# Designing a minibinder against Rof

The target is Rof, a transcriptional antiterminator from Pseudomonadota.

Target sequence: MINHRNESDYQPISCASYDQYEIAIMHRSRMHLVWDDGNVIYDQVVTPLNLRTADGQEFLVLRLDTGETREVRLDHIRRVATL

The site spans a helical face (C15 to M26), two strands joined by a short loop (L49 to E58), and loop residues Y10 and P12.

The starting binder, 94 residues long: MKLSKEELFEKILKQFIDYLEKGKELDKRELATDIVESIESIEEVEEIIKKVDKVIEKRFKNDKKILAEYERQMENLIRRVARLMLIKKLEALQ

Here is the predicted structure of the unmutated complex.
């Protein structure tokens, strides 16, 4: 039994908020994203690529303006604005 | 990919069970695309989802936490399917 995954600290976001990421990915809309990775708060323009769901957690897969791909846990996103 | 209704049912069910029990990836984008490419009738989509619901509810009968997570993820999948089906209908009108 994977008990620790069922009790992770991930806080599910609303389906409406999840849907907004889906729409942004579909349109490849660039976005201002503010997120916290536990050490640093980032405030960057990014390109959303996909949503990934595993281990009871949900991630935004995005591309930084450097071309680098990164995954951000959805409950770590503090602010989002589509450009 | 175009799949038969039985193949769709089995694929959806396997991904949800693997996710709920083992934490394996649940690829809702791929599932939604498979559904929309394979089925044009929303009634048939609802039939497949009802079959998946029944198996999941029976398998996890007394685990309210898992059932709640199932319902949340299935709602996200259904929302994506509905959006893709609407887009396909609008594109067909052009």
């Amino acid at each position: 039994m994977i008990n620790h995954r069922n009790e992770s600290d991930y806080q599910p976001i609303s389906c409406a908020s999840y849907d907004q990421y889906e729409i942004a990915i579909m349109h490849r809309s660039r976005m201002h994203l503010v997120w916290d990775d536990g050490n640093v708060i980032y405030d960057q323009v990014v390109t959303p690529l996909n949503l990934r769901t595993a281990d009871g957690q949900e991630f935004l897969v995005l591309r930084l303006d450097t071309g680098e791909t990164r995954e951000v846990r959805l409950d770590h996103i503090r602010r989002v604005a589509t450009l | 990919m175009k799949l038969s209704k039985e193949e769709l049912f089995e694929k959806i069910l396997k991904q949800f069970i693997d996710y709920l029990e083992k934490g394996k990836e649940l690829d809702k984008r791929e599932l939604a695309t498979d559904i929309v490419e394979s089925i044009e009738s929303i009634e048939e989509v609802e039939e497949i989802i009802k079959k998946v619901d029944k198996v999941i509810e029976k398998r996890f009968k007394n685990d309210k936490k898992i059932l709640a997570e199932y319902e949340r993820q299935m709602e996200n999948l259904i929302r994506r399917v509905a959006r893709l089906m609407l887009i396909k209908k609008l594109e067909a009108l052009q």

All structures here are computed, and every statement about binding is inferred from them, not measured. Each trial makes one swap in the parent, the best design so far.

## Q73E

Binder Q73, in helix 4, hydrogen-bonds to target E58. With glutamate here, the design is predicted to bind far more weakly. It cannot be placed reliably on the target, probably because a hydrogen-bond donor has become a negative charge facing another.

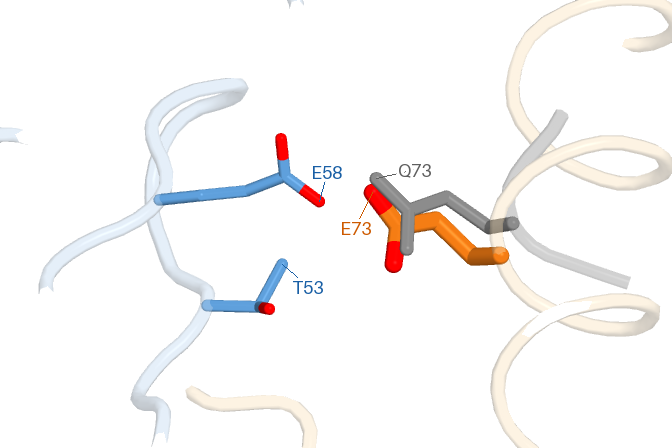
Q73E near target T53 and E58, with the old side chain gray, the new one orange and target residues blue. In every panel, a dashed line is a polar contact in that particular model; the text follows the consensus of the predictions, so the two can differ.

## E25I

The binder's loop residue E25 rests against target R52. Isoleucine lowers predicted affinity. It only grazes target T53 and A54, and likely suits the neighboring arginine less well than an acid does.

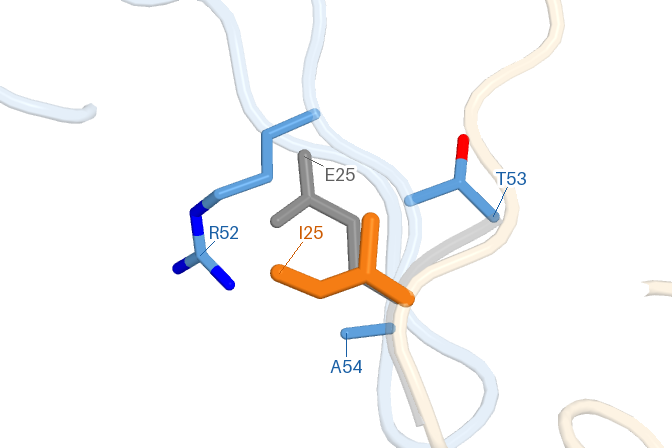
E25I with target R52, T53 and A54.

## R83A

In helix 4, binder R83 forms a salt bridge with target D19 and lies against target I23 and M26. Alanine is predicted to weaken binding greatly. Only a faint touch on target M26 remains, and binder E75 and R79 leave target C15. Arginine apparently supplies both charge and nonpolar reach.

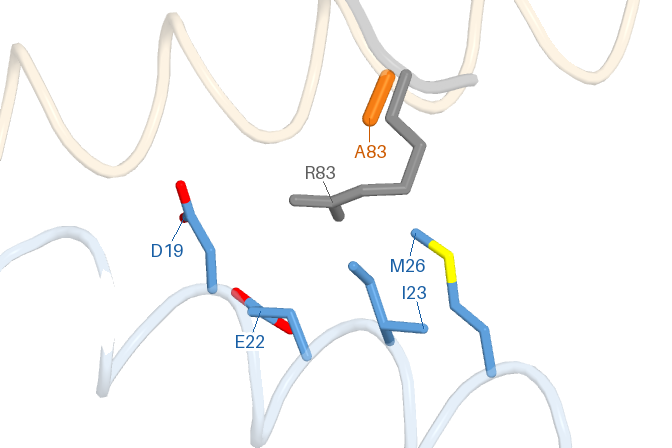
R83A with target D19, E22, I23 and M26.

## E21D

Binder E21, in helix 1, just brushes target I2. Shortening it to aspartate leaves predicted affinity about the same. The new residue makes no lasting contact, but there seems to be little to lose.

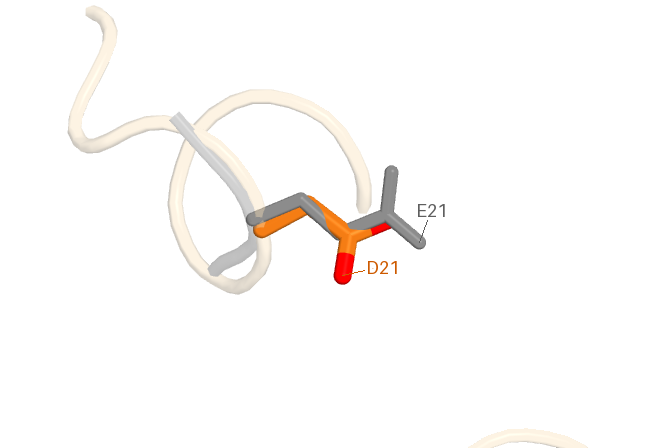
E21D, with no target residue near enough to draw.

## N76H

Binder N76 sits against target Y18 from helix 4. The histidine version is predicted to bind much more tightly and becomes the parent. H76 touches both C15 and Y18 of the target, and its flat, polar ring may fill this spot better than the small amide.

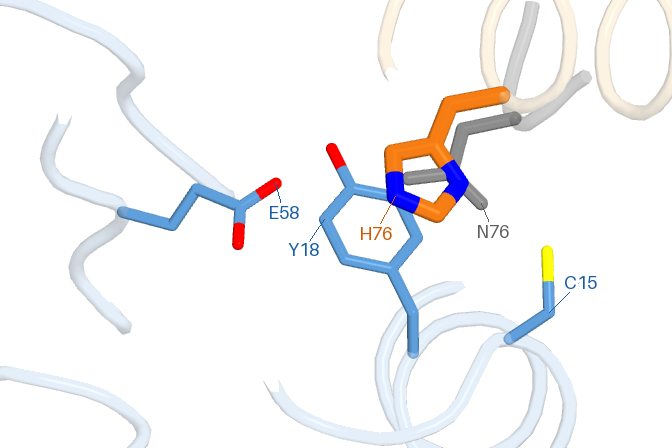
N76H with target C15, Y18 and E58.

## E21Q

In this parent, binder E21 grazes target I2 and R5. Glutamine is about level by the score. It holds no persistent contact, suggesting that charge matters little here.

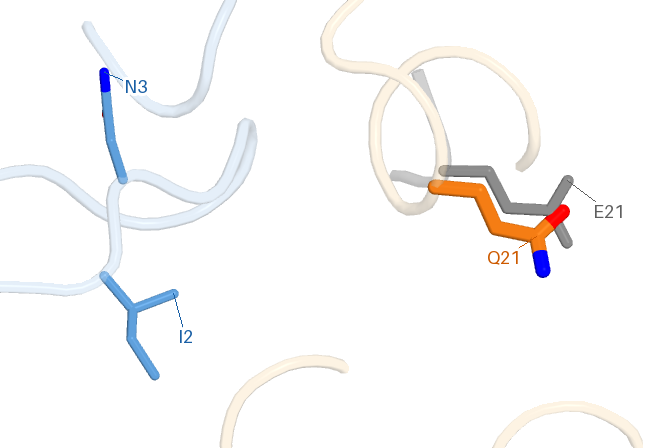
E21Q with target I2 and N3.

## R80A

Binder R80, in helix 4, makes a salt bridge with target E22. Predicted affinity hardly changes with alanine. A80 only skims that glutamate, but new links from binder K28 to target E58 and binder R29 to target N50 may compensate. R80 stays.

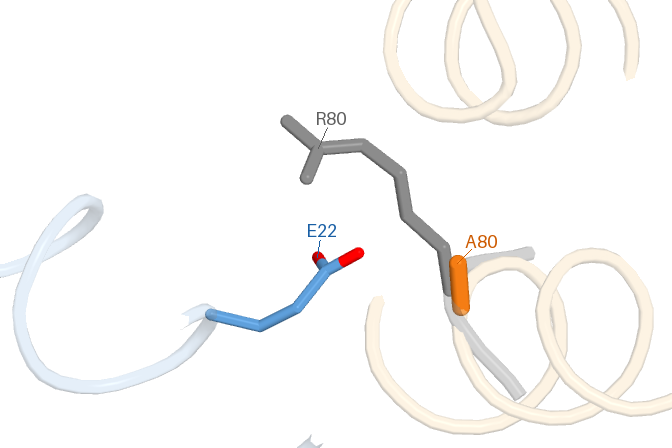
R80A with target E22.

## I66K

Binder I66, in helix 4, lightly touches target I2. Lysine is predicted to weaken binding. It finds no stable partner, and contacts shift elsewhere: binder R29, R72 and Q73 gain some, while binder R79 leaves target C15. These changes offer no clear explanation.

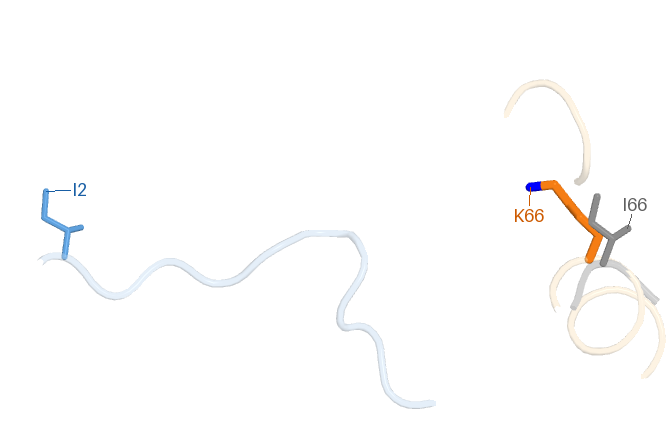
I66K with target I2.

## R72K

From helix 4, binder R72 leans on target P12 and forms a salt bridge with target E58. The lysine design is far inferior by the score. The bridge survives, but the proline contact goes, and binder H76 loses target C15. Positive charge alone is apparently not enough.

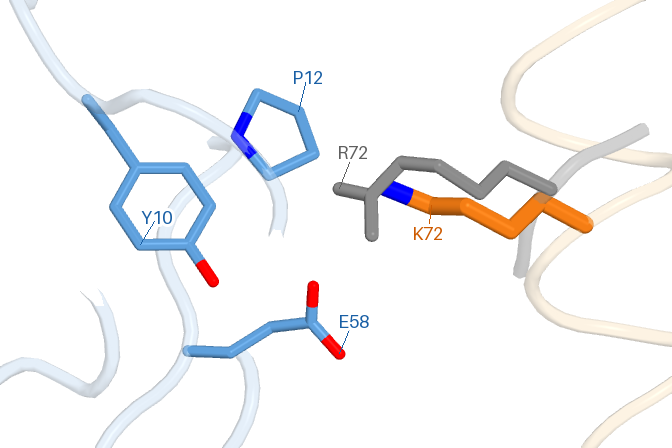
R72K with target Y10, P12 and E58.

## E25Y

Binder E25 now both touches target R52 and forms a salt bridge with it. With tyrosine, predicted affinity is lower. The ring still lies against the arginine, so the missing charge pair is the likely cost.

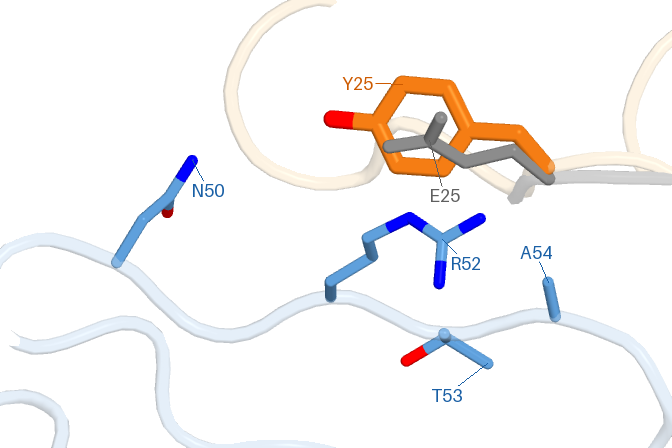
E25Y with target N50, R52, T53 and A54.

## R72Q

Glutamine replaces binder R72, the partner of target P12 and E58. This swap is predicted to weaken binding sharply. Q72 keeps the proline and hydrogen-bonds to the backbone of target I13, and binder E69 pairs with target R5, but the E58 bridge is gone. Taken with lysine, this suggests the position needs charge and packing together.

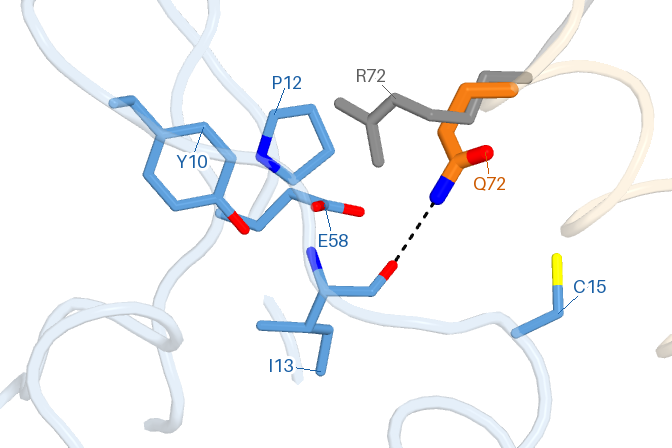
R72Q with target Y10, P12, I13, C15 and E58.

## R80F

Phenylalanine takes the place of binder R80, which pairs with target E22. Predicted binding is essentially unchanged, so the parent stands. The ring lies across target E22 and M26 as nearby contacts reshuffle. As with alanine, the salt bridge looks dispensable in this parent.

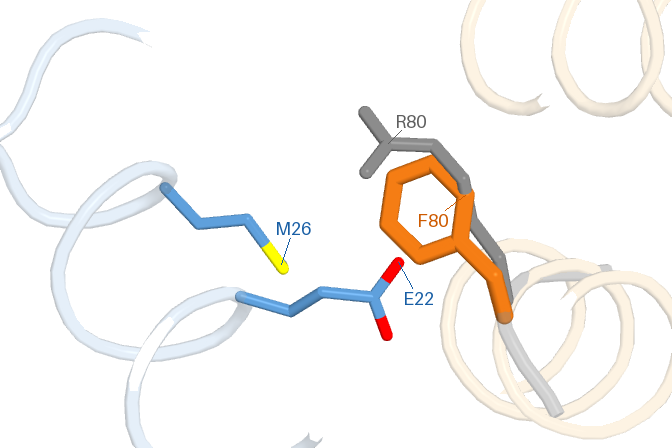
R80F with target E22 and M26.

## E25D

Binder E25, in contact with target R52 and salt-bridged to it, is shortened to aspartate. The two designs are about equal by the score, and glutamate stays. D25 keeps the bridge, unlike isoleucine or tyrosine, so charge probably matters more than length.

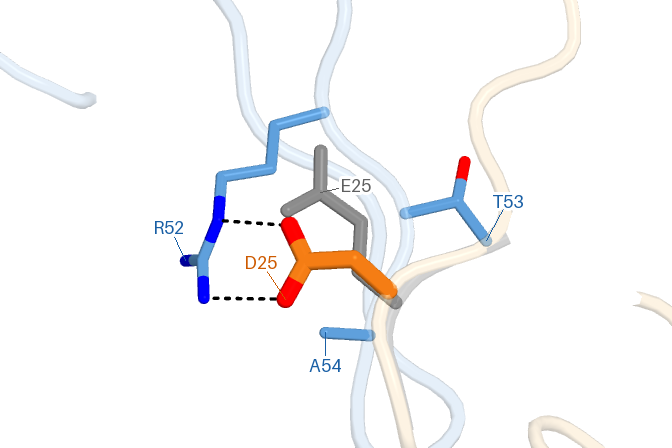
E25D with target R52, T53 and A54.

## L20Q

Binder L20, in helix 1, makes only glancing contact with target I2. The glutamine design is predicted to bind more weakly. Q20 brushes target H4 and R5. Such faint contacts do not explain the drop, though leucine may support the binder's own fold.

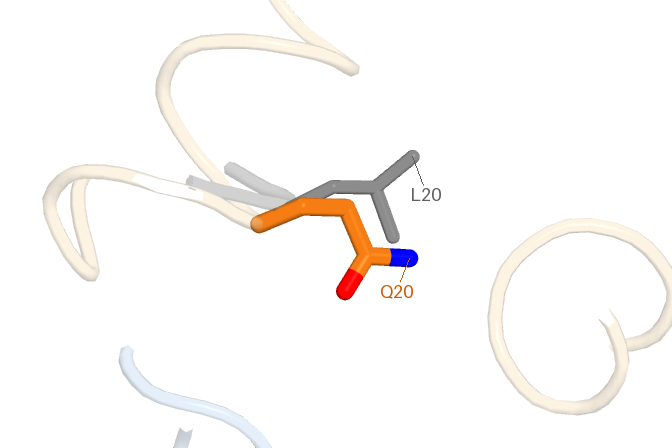
L20Q, with no target residue near enough to draw.

## K28L

In helix 2, binder K28 hydrogen-bonds to target Y18 and T53. Leucine is predicted to strengthen binding, and this design becomes the parent. L28 only grazes target Y18, so its own contacts do not explain the gain. Helix 4 may seat better: binder R80 settles against target E22, and binder R83 against target D19 and I23 while leaving M26.

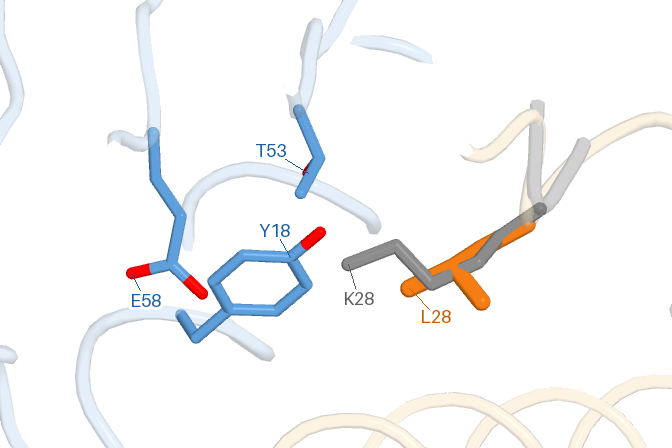
K28L with target Y18, T53 and E58.

## H76M

In the new parent, binder H76 touches target C15 and Y18 and also hydrogen-bonds to target E58. With methionine, predicted affinity is much lower. Both nonpolar contacts persist but the hydrogen bond is lost, suggesting that histidine's value lies in its polar ring as well as its bulk.

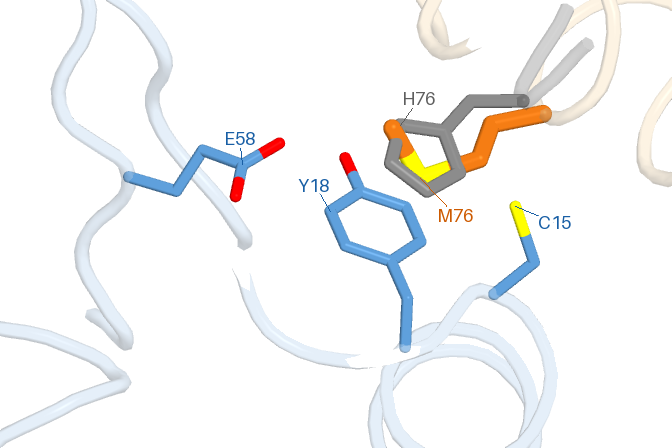
H76M with target C15, Y18 and E58.

## R80W

Binder R80 now lies along target E22 as well as pairing with its charge. Tryptophan is far inferior by the score. W80 touches target E22 and M26 and hydrogen-bonds to E22 through its backbone, but binder H76 loses target C15. Since alanine and phenylalanine are tolerated, albeit in the earlier parent, the larger ring may be dislodging helix 4.

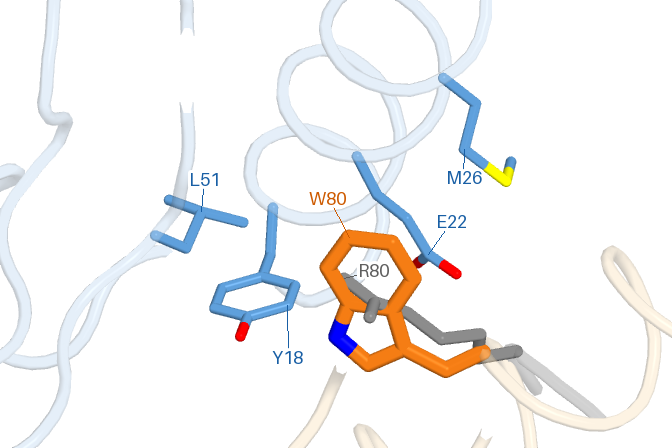
R80W with target Y18, E22, M26 and L51.

## R29E

Binder R29, in helix 2, donates a hydrogen bond to the backbone of target L49. Reversing the charge lowers predicted affinity. E29 merely skims target N50, and binder R83 shifts its packing from target D19 to M26. Glutamate's inability to donate that bond is a likely cause.

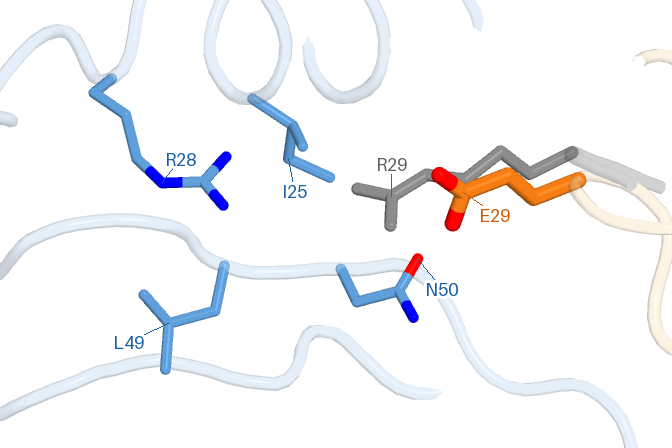
R29E with target I25, R28, L49 and N50.

## Y19H

From helix 1, binder Y19 covers target T53, A54 and G56. The histidine design is predicted to bind far more weakly. H19 only brushes target T53 through G56, and contacts gained by binder E25, R72 and Q73 come with losses at binder R79 and R83. The smaller ring probably cannot cover this turn.

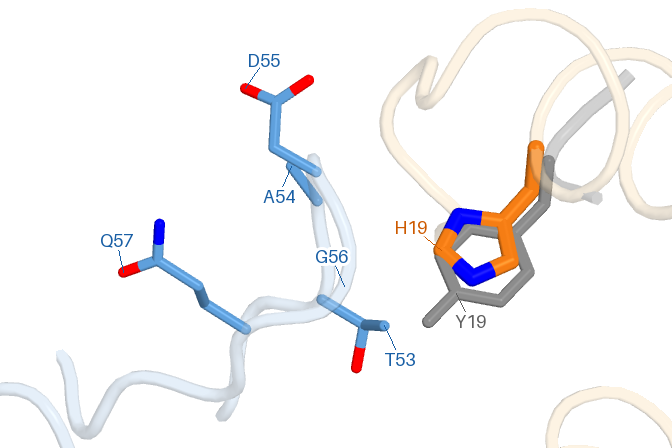
Y19H with target T53, A54, D55, G56 and Q57.

## The resulting design

The best design carries N76H and K28L. It is far superior to the start by the score, and its interface is predicted with confidence.

Final sequence: MKLSKEELFEKILKQFIDYLEKGKELDLRELATDIVESIESIEEVEEIIKKVDKVIEKRFKNDKKILAEYERQMEHLIRRVARLMLIKKLEALQ

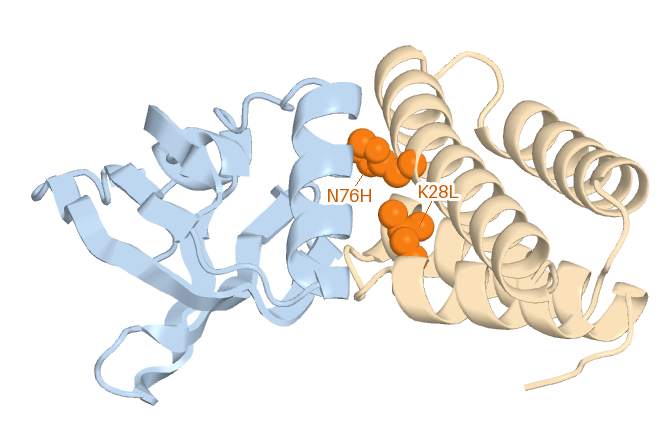
The final complex, with the target pale blue, the binder pale orange and the changed side chains as orange spheres.

## What the predictions favor

Binder helix 4 carries most of the interface. Around target E58, the predictions favor arginine at binder 72, which also reaches target P12, neutral glutamine at 73, and histidine at 76, which also meets target C15 and Y18. Binder 83 favors arginine for the acidic patch at target D19 and E22 and the adjacent I23. Binder R79 and I87 touch target C15 and M26 respectively, but are untested.

Along the target's strands and turn, the favored binder residues are tyrosine at 19, an acid at 25 facing target R52, and arginine at 29 for the backbone of target L49. Binder G23 and L26, also untested, add backbone hydrogen bonds to target D55 and T53. Leucine is preferred to lysine at binder 28.

Binder 21 tolerates aspartate or glutamine, and 80 tolerates alanine or phenylalanine, at least alongside K28. The predictions argue against an acid at binder 73 or 29, methionine at 76, tryptophan at 80, shorter side chains at 19, 72 or 83, and polar replacements for L20 or I66.